Researcher: The starting design is a 63-residue minibinder: MELEILKEKFKKAFPDDSEYKLKKLFEWIKREYPNLSDEEKEQKFKELIKMVLTEVKIDEDNR

Its target is a nitroreductase family deazaflavin-dependent oxidoreductase from a Chloroflexota bacterium: MPIPDVVPFYGSVKDQLIAEIREFGHAVTGIYVGRQALVLTTTGARSGEPRVSPLAYSMDDGRYVVTASRGGSPRHPSWYLNLVANPIVTIEVDGQAIRARAIVAAGRERERLWNQHIALHPGIGAYRDMTSREIPVVVLEPIR

Co-folded model of the target and the binder:
């Protein structure tokens, strides 16, 4: 695993992770090293402003899968609420910016995608036990 | 100790039900890693708490 000669420090954990994903295509510091991560931009449901979030992801048939786990918190993360209100989003992954349509998975498809996701990111499986909230599974399907 | 410091930070993040949530995380570890030693389970527990706290911090930074 290459470590760059200089890793710029950015003032927050979020900003640091976003900068690393944008510059290197992956995290090079912290607990996200070795995990597949993307940068999601949603439209703020109230503000209309872009809101940027780094997220772990898994892949399914050319689609990017994320979970609205918020570390097992009882409330949905803002980015989830934003994409429910406006499902056209942008992801930055593998050095590319891609427009995508967000689709909230339901039923057996949700369970299949959840299981694939936690196989890659086991700690996310623990978050389900922390909360009574059903953690949404969101498919980010690239748009042409 | 490191675990007690992590639990105190966890209580600040989840002030209403931190003990319940910590219990659920440790029960998950016992279920998923039944053959680990007590020391190894404690190490997994610390790592999981750190992961939760990091994700909560990222979400707070989105405000």
């Amino acid at each position: 695993m290459p470590i760059p000669d200089v890793v710029p420090f950015y003032g927050s954990v979020k900003d640091q992770l976003i900068a690393e994903i944008r510059e290197f295509g992956h995290a090079v510091t912290g607990i996200y090293v070795g995990r597949q991560a993307l940068v999601l931009t949603t439209t703020g449901a109230r503000s209309g402003e872009p809101r940027v979030s780094p997220l772990a992801y898994s892949m399914d048939d050319g689609r990017y899968v994320v979970t609205a786990s918020r570390g097992g918190s009882p409330r949905h993360p803002s980015w989830y609420l934003n994409l429910v209100a406006n499902p056209i989003v942008t992801i930055e992954v593998d050095g590319q910016a891609i427009r995508a349509r967000a689709i909230v998975a339901a039923g057996r498809e949700r369970e299949r995608l959840w299981n694939q996701h936690i196989a890659l990111h086991p700690g996310i499986g623990a978050y389900r036990d922390m909360t009574s909230r059903e953690i949404p599974v969101v498919v980010l399907e690239p748009i042409r | 100790m490191e675990l007690e410091i992590l639990k105190e930070k966890f209580k600040k993040a989840f002030p209403d039900d931190s003990e319940y949530k910590l219990k659920k995380l440790f029960e998950w570890i016992k279920r998923e890693y039944p053959n680990l030693s007590d020391e190894e389970k404690e190490q997994k527990f610390k790592e999981l708490i750190k992961m939760v706290l990091t994700e909560v911090k990222i979400d707070e930074d989105n405000r």

How does the binder sit?

Modeller: All structures and binding outcomes here are predictions, not measurements. Binder helix 2, helped by Phe10 and Phe14, lies against the target's helical stretch from Pro122 to Met130. Helix 3 runs past target Tyr127, Ile31 and Tyr32 toward Lys14 and Arg70.

Researcher: What does D61N do?

Modeller: Binder Asp61, late in helix 3, rests against target Lys14. Predicted binding is essentially unchanged, so the start remains the running best. Asn61 has no lasting contact, suggesting that the aspartate contributes little.

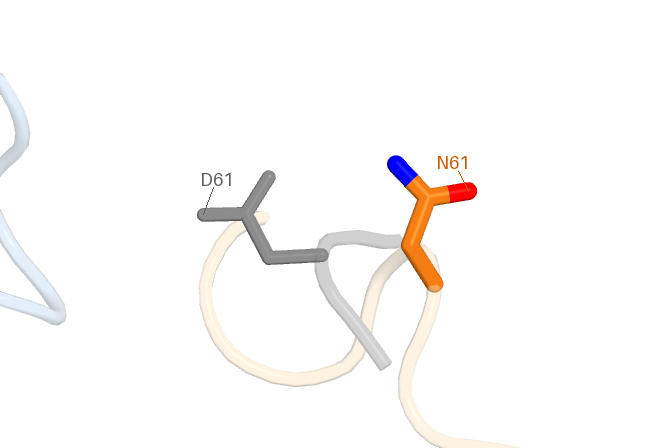
D61N, with the old side chain gray on the new pose and the new one orange; target residues, otherwise blue, are too distant to appear. In every panel, a dashed line is a polar contact in that particular model; some don't hold up in repeat predictions, and the text doesn't count them.

Researcher: And T54N?

Modeller: Thr54 in helix 3 touches target Ile31 and Tyr32. The predicted effect is positive, and this mutant becomes the running best. Asn54 meets target Val13 and hydrogen-bonds to Tyr32, while binder Asp59 gains a bond to target Ser78. The amide's longer reach may explain the gain.

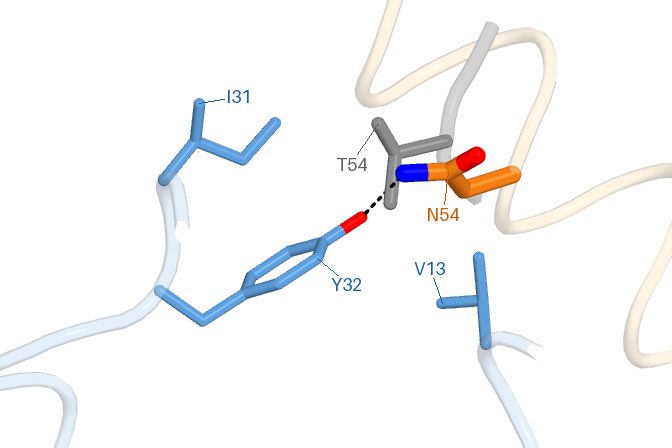
T54N with target Val13, Ile31 and Tyr32.

Researcher: What about M51V?

Modeller: Met51 in helix 3 lies against target Ile31 and Tyr32. Predicted binding is much weaker. Valine reaches only Ile31, and the hydrogen bonds to target Tyr32 and Ser69 disappear. A short, branched side chain probably cannot fill this space.

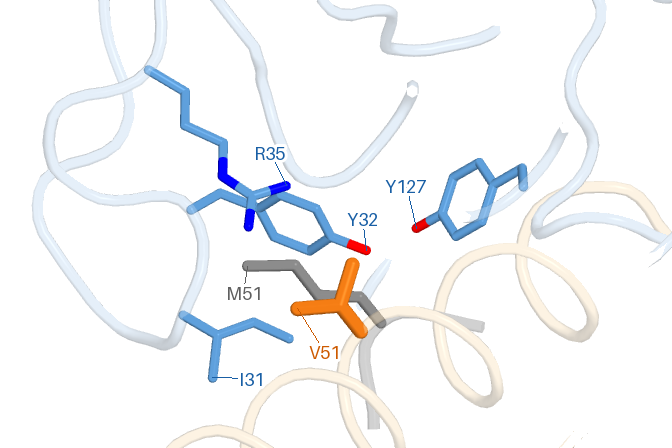
M51V with target Ile31, Tyr32, Arg35 and Tyr127.

Researcher: How does K21R fare?

Modeller: Lys21 in helix 2 touches target Met130 and hydrogen-bonds to its backbone. The predicted effect is strongly negative. Arginine adds a bond to the backbone of target Gly72, but binder Phe14 loses target Met130, and binder Leu25 and Leu48 lose target Ala126. Its bulkier tip may loosen the hydrophobic packing.

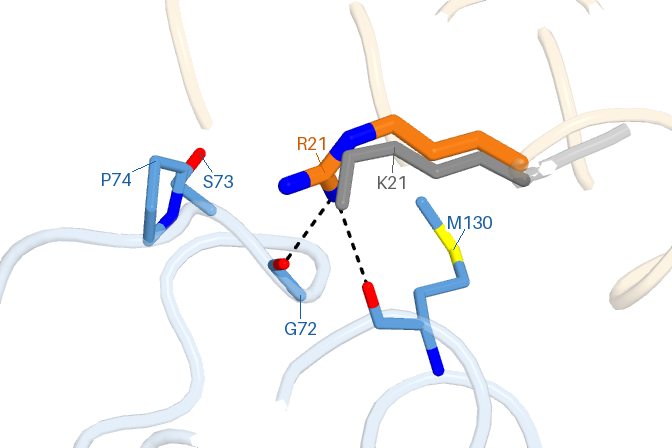
K21R with target Gly72, Ser73, Pro74 and Met130.

Researcher: What happens with W28I+L48I?

Modeller: Trp28 in helix 2 covers target Pro122, Gly123, Gly125 and Ala126, and Leu48 in helix 3 also meets Ala126. Predicted binding is far weaker, and the mutant cannot be placed reliably. Isoleucine may cover this surface poorly or strain the helices, but neither substitution can be blamed alone.

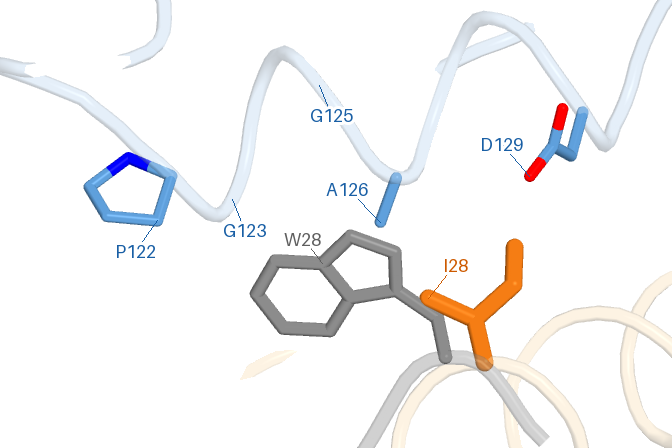
W28I with target Pro122, Gly123, Gly125, Ala126 and Asp129.

Researcher: And E55L?

Modeller: Glu55 in helix 3 forms a salt bridge with target Arg35 and hydrogen-bonds to Ser69, Tyr127 and the Gly71 backbone. The substitution has a large negative predicted effect. Leucine touches target Tyr32, Gly71 and Tyr127, but cannot supply those polar bonds, which is the likely cost.

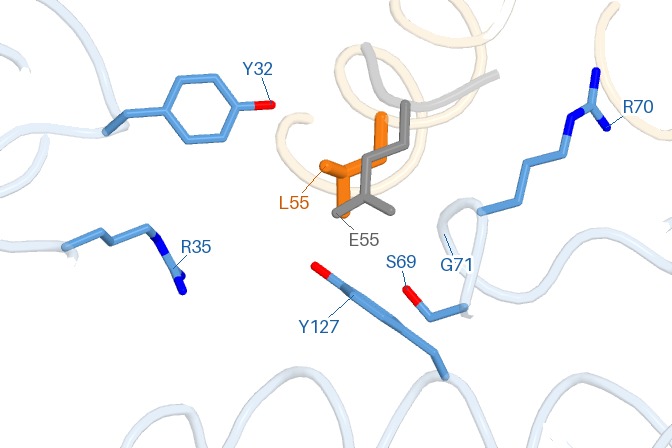
E55L with target Tyr32, Arg35, Ser69, Arg70, Gly71 and Tyr127.

Researcher: What does D61F give?

Modeller: Binder Asp61 still leans on target Lys14. Predicted binding becomes much weaker. Phenylalanine finds no stable partner, and hydrogen bonds from binder Asn54 to target Tyr32 and binder Glu55 to target Ser69 vanish. Since asparagine is tolerated, the large nonpolar ring seems a likelier cause than the lost charge.

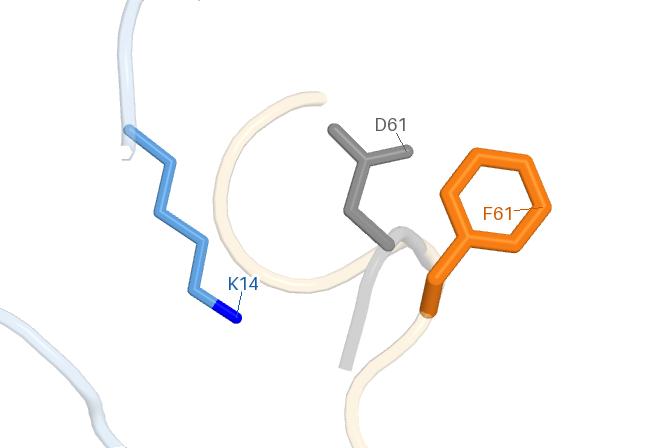
D61F with target Lys14.

Researcher: How about E47Y?

Modeller: Glu47 in helix 3 only grazes target Ile31. The predicted effect is negative. Tyrosine settles against Ile31, but binder Leu48 loses target Ala126, and the bonds to target Tyr32 and Ser69 break. Accommodating the ring may shift the helix.

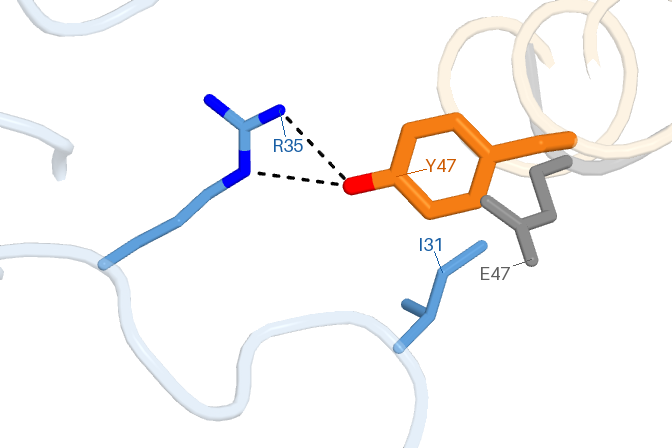
E47Y with target Ile31 and Arg35.

Researcher: And D61E+R63Q?

Modeller: Binder Asp61 contacts target Lys14, while the binder's terminal Arg63 sits near the similarly charged target Arg70. Predicted binding is stronger, and both substitutions join T54N in the running best. Glu61 brushes target Ser12 and Lys14, and Gln63 skims target Arg70 and Ser78. Reduced repulsion is plausible, although neither substitution is isolated.

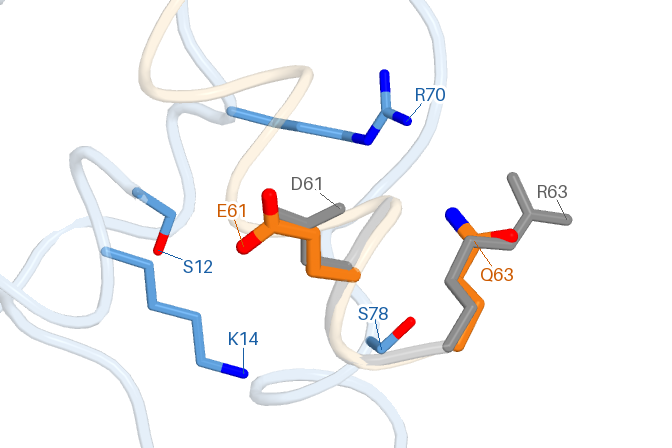
D61E+R63Q with target Ser12, Lys14, Arg70 and Ser78.

Researcher: What comes of V52A?

Modeller: Val52 in helix 3 touches target Gly71, Tyr127 and Met130. The predicted effect is positive, so V52A is carried forward too. Alanine keeps Gly71 and Tyr127, and the backbones of binder Ala52 and Leu48 now hydrogen-bond to that tyrosine. The smaller side chain probably lets it nestle closer, outweighing the lost bonds from binder Lys21 to target Met130 and binder Glu55 to target Tyr127.

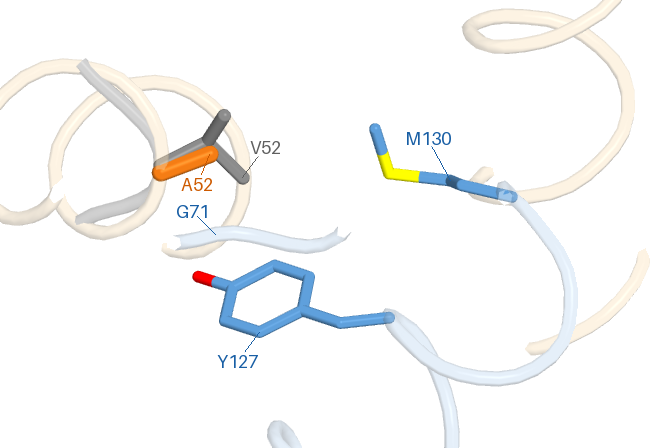
V52A with target Gly71, Tyr127 and Met130.

Researcher: What about N54T+K57R?

Modeller: Binder Asn54 touches target Val13 and bonds to Tyr32, while Lys57, a turn along, has no consistent partner. Predicted binding stays about level, and the running best stands. Thr54 meets target Ile31, and Arg57 reaches target Val13. Given asparagine's earlier advantage, arginine may be offsetting its loss.

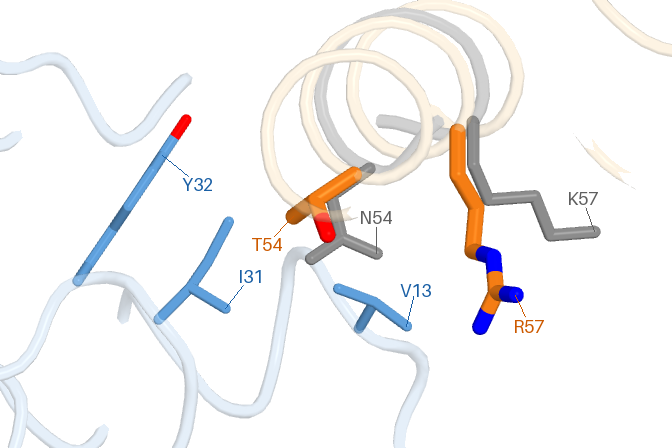
N54T+K57R with target Val13, Ile31 and Tyr32.

Researcher: And K50E+I58E?

Modeller: In helix 3, Lys50 touches target Ile31, and Ile58 touches target Lys14 and Pro54. The predicted effect is neutral, and neither is kept. Both glutamates retain those contacts, and Glu58 adds a hydrogen bond to target Ser53, perhaps balanced by binder Asn54 losing its packing against target Tyr32.

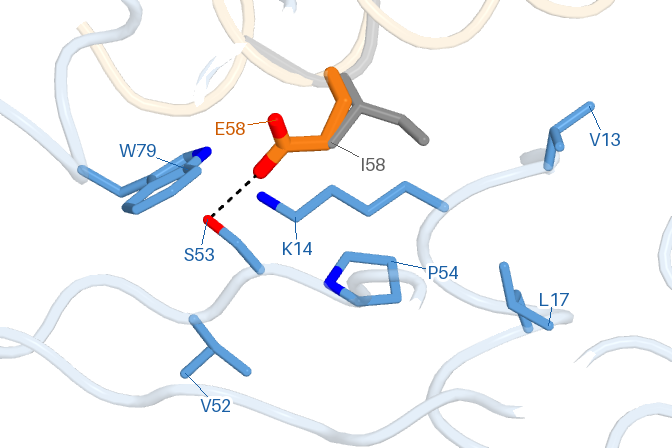
I58E with target residues including Lys14, Ser53 and Pro54.

Researcher: What does F14M do?

Modeller: Phe14, in a binder loop, contacts target Gly71, Ser73 and Met130. Predicted binding is similar, so phenylalanine stays. Methionine lies along target Gly71, Gly72 and Ser73, while binder Leu25 and Leu48 lose some packing. The contacts do not explain why that costs so little.

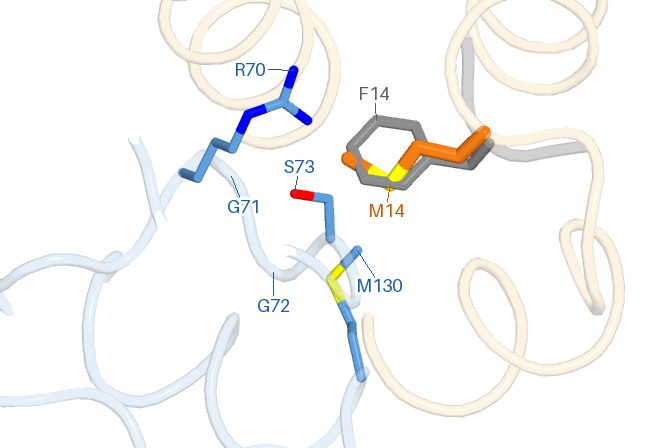
F14M with target Arg70, Gly71, Gly72, Ser73 and Met130.

Researcher: How does E47K+E61Q fare?

Modeller: Binder Glu47 just reaches target Ile31, while binder Glu61 bonds to target Ser12 and touches Lys14. There is little predicted change, and the pair is left behind. Lys47 remains peripheral and Gln61 keeps the Lys14 contact, suggesting that neither negative charge is essential.

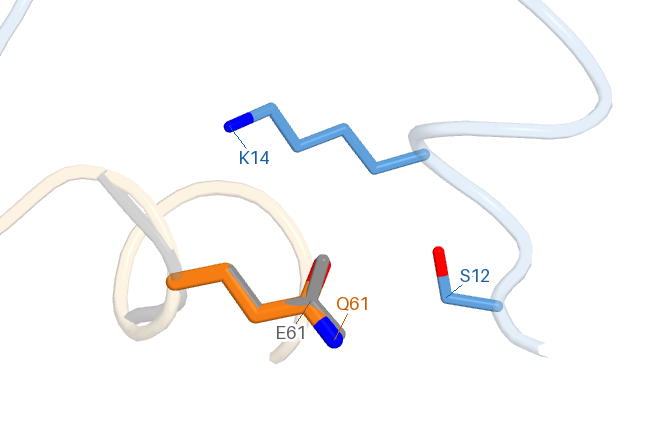
E61Q with target Ser12 and Lys14.

Researcher: And E47D?

Modeller: Binder Glu47 again starts at the edge of target Ile31. Predicted binding holds steady, so glutamate stays. Aspartate makes the same faint contact, probably leaving little to gain or lose.

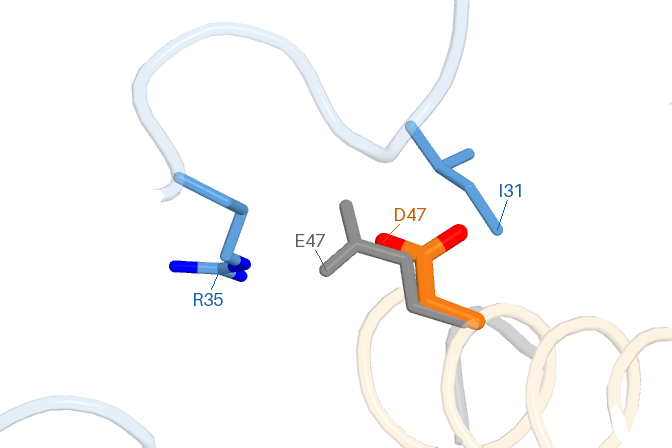
E47D with target Ile31 and Arg35.

Researcher: What about I58N?

Modeller: Binder Ile58 sits against target Lys14 and Pro54. The predicted effect is neutral, leaving the running best unchanged. Asparagine hydrogen-bonds to the Lys14 backbone, possibly compensating for the loss of Pro54 and of binder Asn62's bond to Lys14.

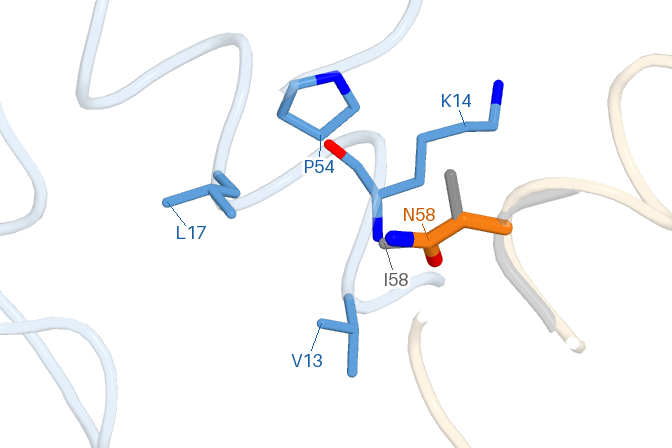
I58N with target Val13, Lys14, Leu17 and Pro54.

Researcher: Which design is best overall?

Modeller: The one carrying V52A+T54N+D61E+R63Q, with a confidently modelled interface and much stronger predicted binding than the start: MELEILKEKFKKAFPDDSEYKLKKLFEWIKREYPNLSDEEKEQKFKELIKMALNEVKIDEENQ

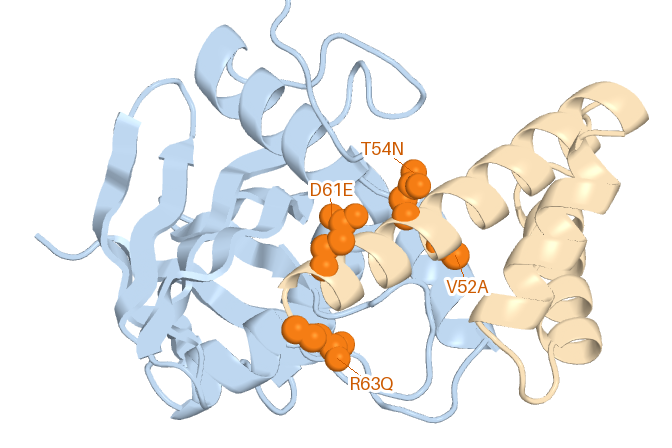
The final complex, with the target pale blue, the binder pale orange and the substituted side chains as orange spheres.

Researcher: What does this target want from a binder?

Modeller: The predictions favor hydrophobic cover from binder Leu25, Trp28 and Leu48 around target Ala126, a long methionine at 51 against target Ile31 and Tyr32, and a small alanine at 52 beside target Tyr127. Among the binder's polar residues, they favor lysine over arginine at 21, Asn54 facing target Tyr32, and Glu55 bonding to the loop around target Arg70, with which binder Asp59 forms a salt bridge. At the binder's tail, they prefer Glu61 and Gln63 as a pair.

Binder positions 14 and 58 appear more forgiving. The changes to avoid are aromatic rings at 47 or 61, valine at 51, leucine at 55, and isoleucines at 28 and 48 together.